# Variants of a minibinder against a HigA family antitoxin

The target was a HigA family addiction module antitoxin from Pseudomonadota, possibly a single domain of it.

Target sequence: MVKTFLPSGLGFGAGALDPRFFSFSLRAPIAPGRFLESRFLHPLGLSQDRLARELGISRRRVNELIRGKRAITPDTAIRLGLFFGTGPVLWLTLQQAWDIHQEWRNFRRRSKAHG

Starting minibinder sequence: SPPKMTPDELKNFRKVLSIGMEIAEFYLRTGLLTKKEVRELIEKKGREYGLLPRYVNAIVDVVMEYIKLNE

Predicted starting complex, target first:
Amino acid sequence: MVKTFLPSGLGFGAGALDPRFFSFSLRAPIAPGRFLESRFLHPLGLSQDRLARELGISRRRVNELIRGKRAITPDTAIRLGLFFGTGPVLWLTLQQAWDIHQEWRNFRRRSKAHG
Amino acid sequence: SPPKMTPDELKNFRKVLSIGMEIAEFYLRTGLLTKKEVRELIEKKGREYGLLPRYVNAIVDVVMEYIKLNE
Repeated sequence: MVKTFLPSGLGFGAGALDPRFFSFSLRAPIAPGRFLESRFLHPLGLSQDRLARELGISRRRVNELIRGKRAITPDTAIRLGLFFGTGPVLWLTLQQAWDIHQEWRNFRRRSKAHG
Repeated sequence: SPPKMTPDELKNFRKVLSIGMEIAEFYLRTGLLTKKEVRELIEKKGREYGLLPRYVNAIVDVVMEYIKLNE
């Protein structure tokens, strides 16, 4: 069972910036497409076209993933996980870390603009 | 042009990477291994399956990044 607290109500706020809670937002994570390219395609000599055929998706979809124009969805994570033997969790974790970091940057920019 | 991975190399790469991910999960859940020991176990498996050093290094890099994301 997971307890969820919303950051609202009396007494909240002082611990919201706990480094453990925001550790990935303090470090720029690698973009998932960069990870796929630098850790898999490049070392293995695996072309985007070959990867597209192996995953059963279009070459354009692979290119967009690599360039960061397309997120790793659960469908894509399963395909990558099956092909590379990692399982899907690696890919979803990479995407989640990236998404949180990008959103935290946006959140901070909006906060600074009001301040 | 870069050397292409053969079907047999890909099969063995996938197998060793899968084992590496299992070793990473054991590390994360138990704390009974050091990162050095995780690396050494993956390298031993890579040699056992006859993988070229560049493939083993790629596997180690992926596994260590996975650990970093989850610790």

All structures and effects on binding were computational predictions, and none was measured.

## M21S/V62I

With M21S in binder helix 1 and V62I in helix 3, predicted affinity fell relative to the starting design, which remained the baseline. M21 had rested against target T86, whereas the short serine had no stable partner. I62 kept the valine's contacts with target F35 and F40 and also reached R39. Elsewhere, binder R14 lost its hydrogen bond to the target L82 backbone, and binder L17 came away from target F84. Weaker packing along helix 1 may have outweighed the added contact, but neither edit was tested alone.

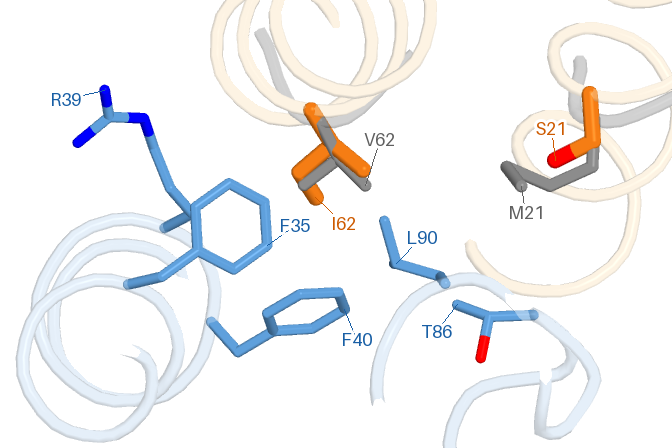
M21S/V62I, with old side chains in gray, new ones in orange, and target F35, R39, F40, T86 and L90 in blue. Throughout, dashed lines are the polar contacts of just the one model drawn; only those that persist from model to model count as bonds in the text.

## L69M

L69M, near the end of binder helix 3, ranked lower than the baseline and was not kept. Leucine and methionine both lay against target T93 and L94, so the contacts did not explain the decrease. The branched, less flexible leucine may have fitted this helical surface more snugly.

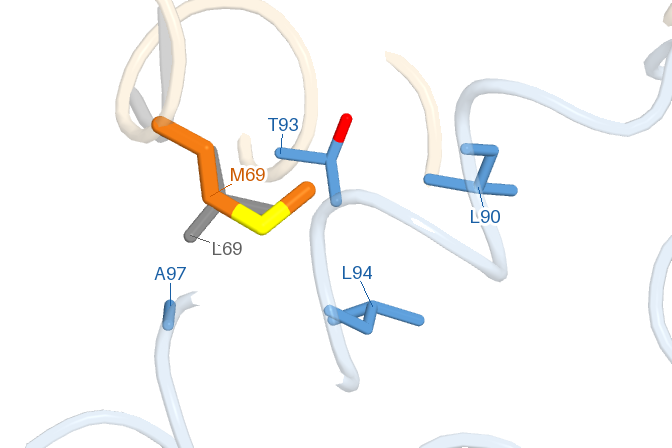
L69M beside target L90, T93, L94 and A97.

## P3Q/R14Y

The P3Q/R14Y candidate ranked far lower and was dropped. In the baseline, P3 in the binder's N-terminal loop only grazed target L44 and G45. Binder R14, in helix 1, lay against target F83 and F84 and hydrogen-bonded to the backbone of L82 and F83. The candidate could not be placed reliably on the target, so its contacts were unknown. Tyrosine cannot reproduce arginine's flexible reach and multiple hydrogen-bond donors, which suggests a cause, although the edits were not separated.

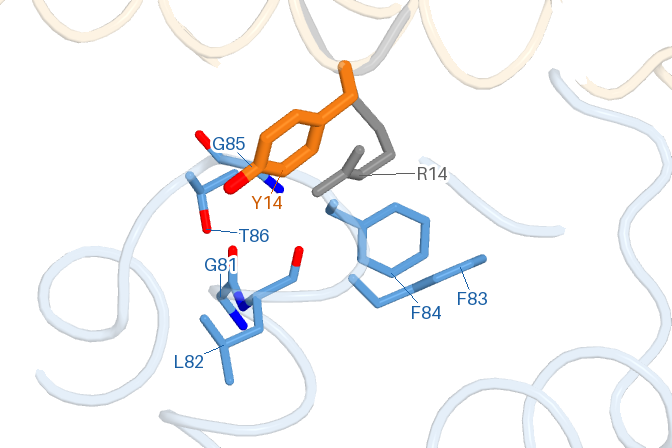
R14Y, overlaid on the baseline pose, with target residues G81 to T86.

## L69F

Predicted affinity fell sharply with L69F in binder helix 3, and the leucine was retained. The phenylalanine preserved the contacts with target T93 and L94 and extended to P29 and A97, while binder L17 lost its packing against target F84. The ring may have been too bulky to fit without shifting the rest of the binder, even though it touched more of the target locally.

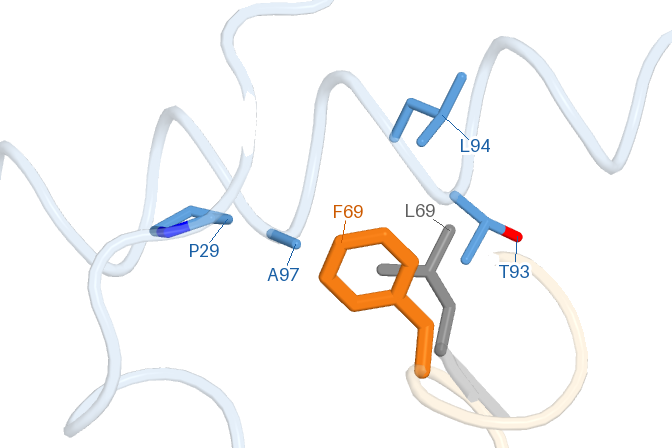
L69F with target P29, T93, L94 and A97.

## P3D/K4P

P3D/K4P, in the binder's N-terminal loop, was predicted to improve binding and became the baseline. D3 skimmed target L44 and G45 much as the proline had. K4 had made no consistent contact, and P4 now brushed the same two target residues. Farther along the binder, R54 gained a hydrogen bond to the target P43 backbone. Because proline restricts the main chain, moving it by one position may have shaped the loop more favorably, but the gain could not be assigned to either edit.

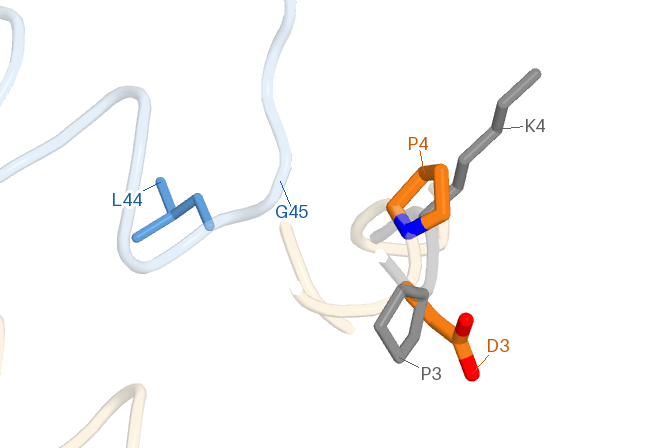
P3D/K4P next to target L44 and G45.

## A58S

A58S in binder helix 3 left predicted affinity essentially unchanged and was not adopted. The alanine had sat against target P43, whereas the serine made only glancing contact with P43 and R39. The site apparently tolerated a small polar side chain, but the hydroxyl formed no hydrogen bond to the target.

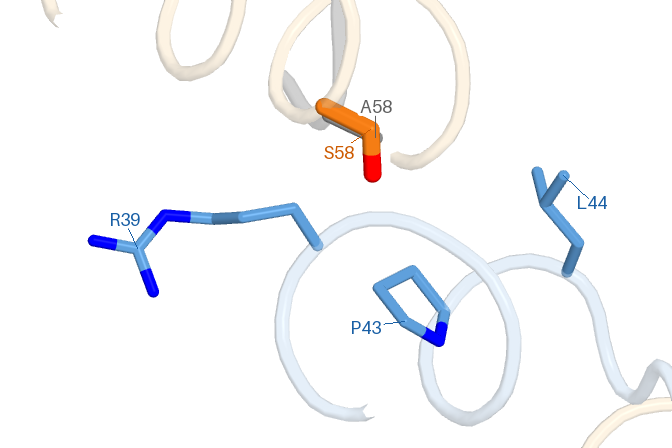
A58S near target R39, P43 and L44.

## V62E

V62E, also in helix 3, was predicted to impair binding severely, and the baseline stood. The valine had nestled against the aromatic rings of target F35 and F40. No dependable bound arrangement emerged for the glutamate candidate. A likely reason is that a carboxylate at this site would have to shed water without finding a polar partner in either ring.

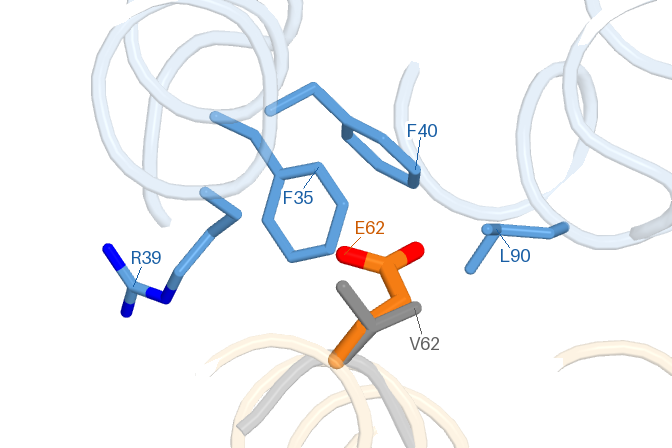
V62E, superimposed on the baseline pose, with target F35, R39, F40 and L90.

## L10V/R14P

Combining L10V and R14P in binder helix 1 caused a large decrease in predicted affinity, and neither edit was kept. V10 no longer held the contact that leucine had made with target F83. P14 only skirted target F83, F84 and G85, without the arginine's close packing or its hydrogen bonds to the target backbone.

Binder P2 and A58 also lost their packing against target P43, and binder M5 lost a main-chain hydrogen bond with target L44. Proline may have distorted the helix and unseated the binder, although the shorter side chain at position 10 could also have contributed.

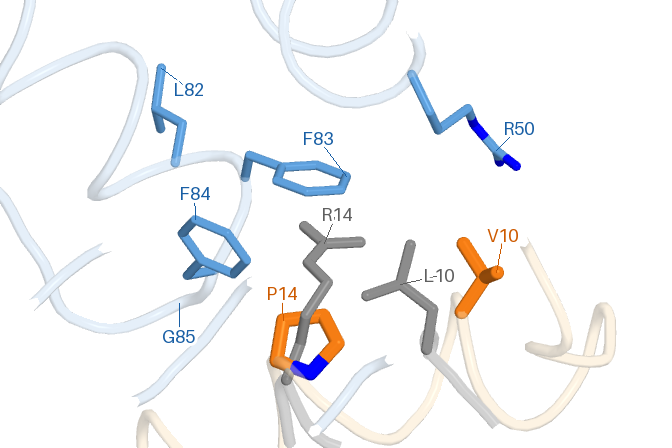
L10V/R14P with target R50, L82, F83, F84 and G85.

## N70R

Predicted affinity rose with N70R, at the end of binder helix 3, and the edit joined P3D/K4P in the baseline. The asparagine had lightly touched target T93, and the arginine grazed both V89 and T93. Binder P2 meanwhile lost its packing against target P43. These marginal changes did not account for the gain. Arginine favors a helical conformation more than asparagine does, so it may have steadied the end of the helix.

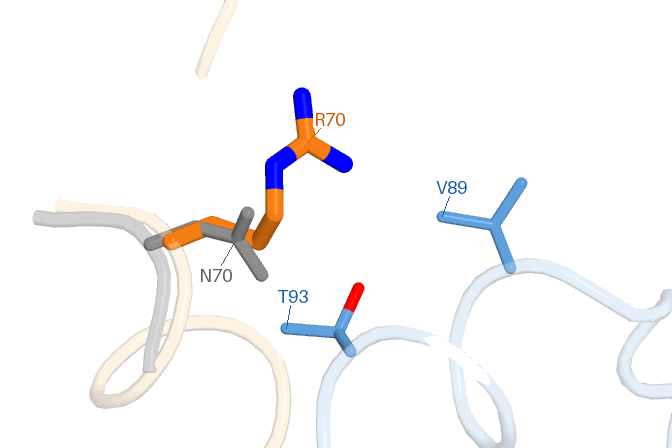
N70R beside target V89 and T93.

## Y66F

The Y66F candidate ranked about level with the baseline, which kept its tyrosine. From binder helix 3, either ring lay against target V89 and L90. The two side chains differ only by a hydroxyl, so that group appeared to add little at this nonpolar patch.

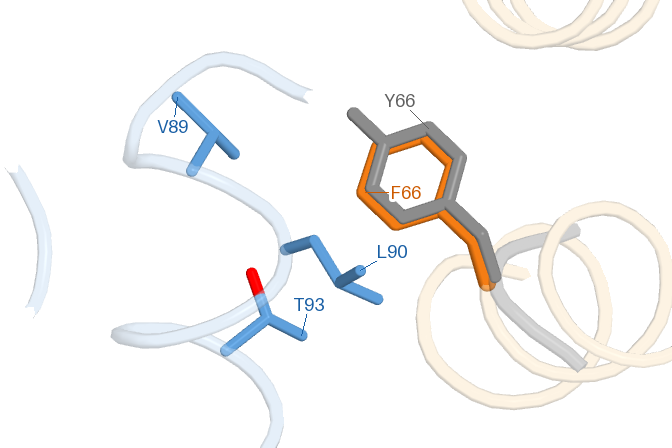
Y66F with target V89, L90 and T93.

## Y66M

At the same position, Y66M decreased predicted affinity and was set aside. Where tyrosine had covered target V89 and L90, methionine only just reached L90. Binder R14 also lost its hydrogen bond to the target L82 backbone, and binder L17 its contact with target F84. Together with Y66F, this suggested that the site needed the broad, rigid surface of a ring, and that hydrophobicity alone was insufficient.

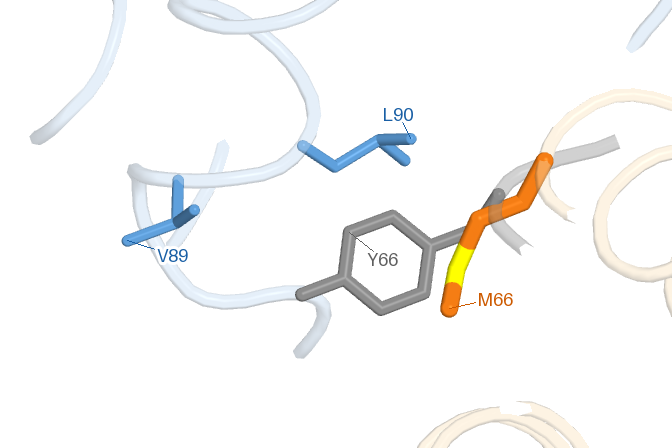
Y66M next to target V89 and L90.

## F13A

F13A in binder helix 1 ranked far below the baseline and was discarded. The phenylalanine had pressed against target F40 and L44, whereas alanine made no lasting contact. A new hydrogen bond from binder S18 to the target G85 backbone did not compensate. Removing the ring probably left a cavity in the hydrophobic center of the interface.

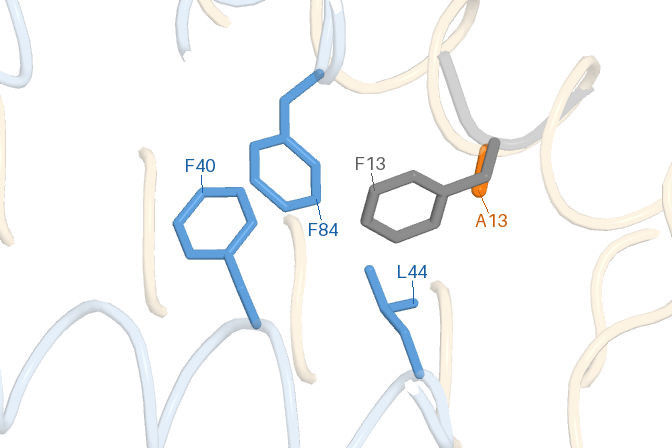
F13A with target F40, L44 and F84.

## L17E

Predicted affinity dropped steeply with L17E, one turn farther along helix 1, and the edit was not carried forward. The leucine had contacted target F40, F84 and T86. The glutamate lost both aromatic partners and lay against target loop residues G85 and T86. Binder R14 also lost its packing against target F84 and its hydrogen bond to the target L82 backbone. As with V62E, a negative charge appeared poorly suited to the surface around target F40.

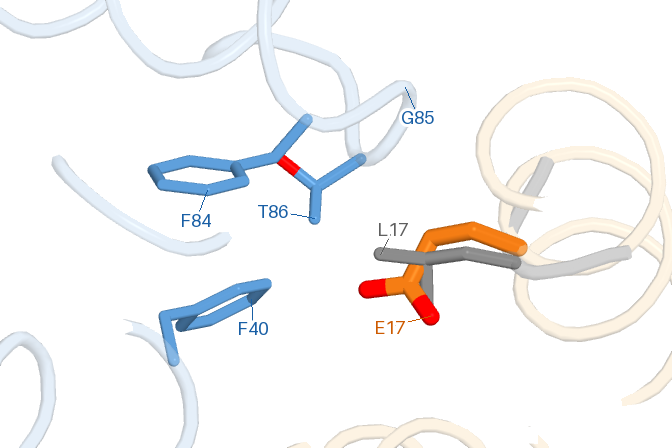
L17E among target F40, F84, G85 and T86.

## E65L

E65L in binder helix 3 was predicted to impair binding, so the glutamate stayed. Both side chains leaned on target F35, and the contacts offered no explanation for the difference. Glutamate may have suited a partly exposed site, with its methylene groups against the ring and its charge in water or attracted to nearby target R39, although no salt bridge was identified.

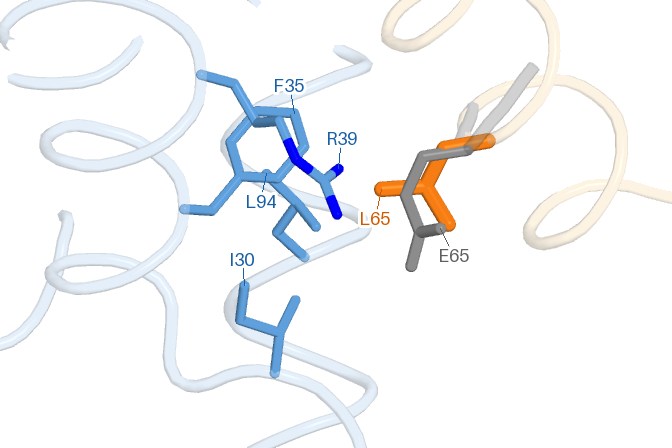
E65L with target I30, F35, R39 and L94.

## M5I

M5I, in the binder's N-terminal loop, increased predicted affinity and was added to the baseline. Like methionine, isoleucine rested against target L44, while its main chain hydrogen-bonded to the L44 backbone and to target R50. It additionally engaged target L46. The branched side chain probably filled the space beside these two leucines more effectively. The gain came despite loss of the hydrogen bond from binder R14 to the target L82 backbone, suggesting that this bond was dispensable.

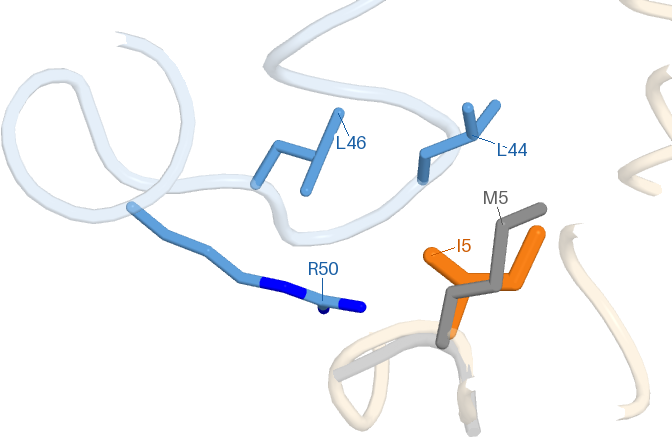
M5I beside target L44, L46 and R50.

## L17A

With L17A in binder helix 1, predicted affinity was about the same, and the baseline kept its leucine. Close packing against target F40, F84 and T86 gave way to faint contact with F84, G85 and T86. However, binder S18 gained a main-chain hydrogen bond with target G85, and binder V62 and Y66 picked up target L90 and T93, respectively.

A slight resettling of the binder may have offset the smaller side chain. This tolerance implied that the penalty for L17E came more from introducing glutamate than from removing leucine.

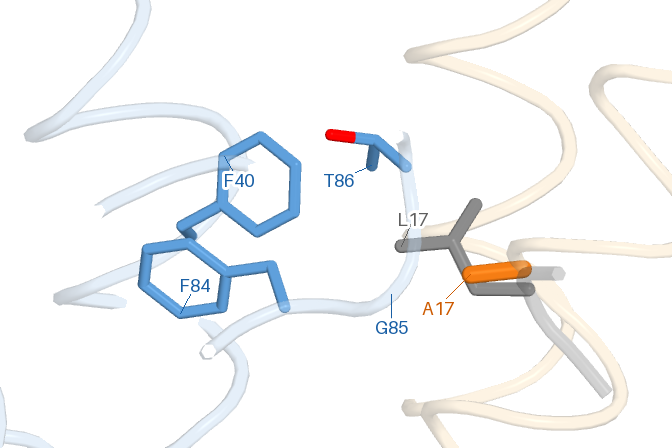
L17A with target F40, F84, G85 and T86.

## L10M

L10M in binder helix 1 made no appreciable difference to the ranking and was not retained. Methionine kept the leucine's contact with target F83 and extended to F84. The added packing may have been too modest to matter, or was balanced by the cost of ordering a more flexible side chain.

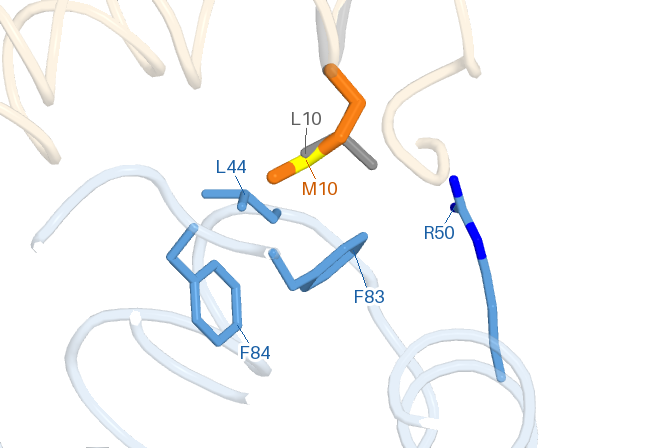
L10M near target L44, R50, F83 and F84.

## L10Y

Predicted affinity held steady with L10Y, leaving the baseline unchanged. Whereas leucine had met only target F83, tyrosine lay against F83 and F84 and hydrogen-bonded to the F83 backbone. Binder P2 regained contact with target P43, and binder R14 recovered its bond to the target L82 backbone. In exchange, R14 lost its packing against target F83, and the binder I5 main chain lost its bond to target R50. The gains and losses apparently cancelled.

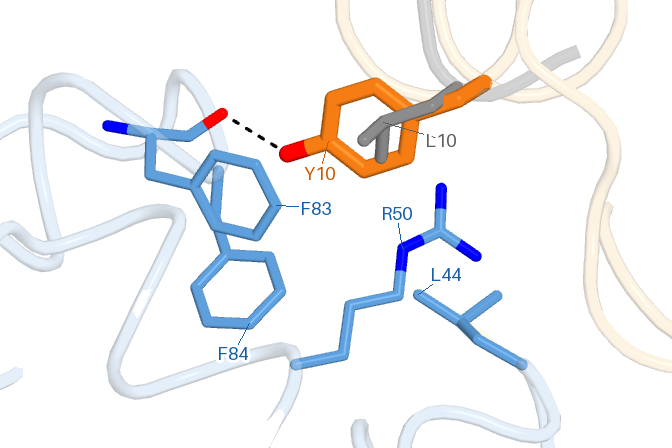
L10Y alongside target L44, R50, F83 and F84.

## P3D/K4P/M5I/N70R

The best design overall carried P3D/K4P/M5I/N70R. It ranked far higher than the starting design, and its interface was predicted with confidence.

Final sequence: SPDPITPDELKNFRKVLSIGMEIAEFYLRTGLLTKKEVRELIEKKGREYGLLPRYVNAIVDVVMEYIKLRE

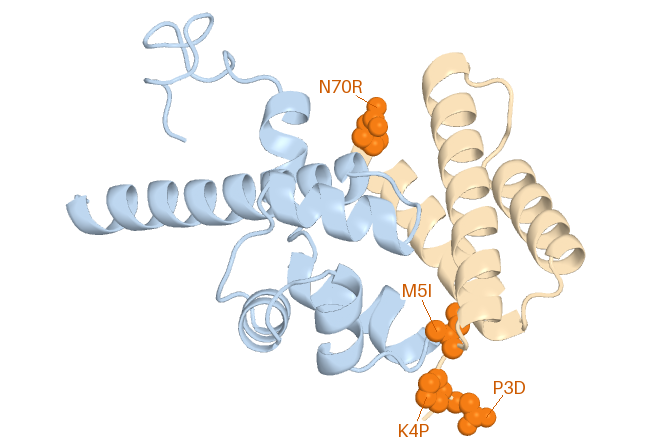
The final complex, with the target in pale blue, the binder in pale orange and the P3D/K4P/M5I/N70R side chains as orange spheres.

The predictions favored a binder that covered the target's hydrophobic surface with two helices and a loop. At the center, they favored a large aromatic residue at binder position 13, against target F40 and L44, and a compact nonpolar one at position 62, against target F35 and F40. Binder R14 lay across target F83 and F84 and bonded to the F83 backbone. It appeared worth keeping, although it was only replaced in paired edits.

Along binder helix 3, the preferences were for an aromatic ring at position 66, against target V89 and L90, and leucine at 69, against target T93 and L94. Glutamate was favored over leucine at binder position 65, and arginine over asparagine at 70. In the binder loop, the predictions favored the D3/P4 pair and a branched I5 against target L44 and L46. Other binder sites were more permissive: position 10 accepted leucine, methionine or tyrosine, 17 accepted leucine or alanine, and 58 accepted alanine or serine.

The predictions argued against acidic side chains at binder positions 17 and 62, loss of the ring at 13 or 66, phenylalanine or methionine at 69, and probably proline within helix 1. Additional contacts alone did not reliably raise predicted affinity, which benefited most from keeping the hydrophobic center intact and adjusting the binder's two ends.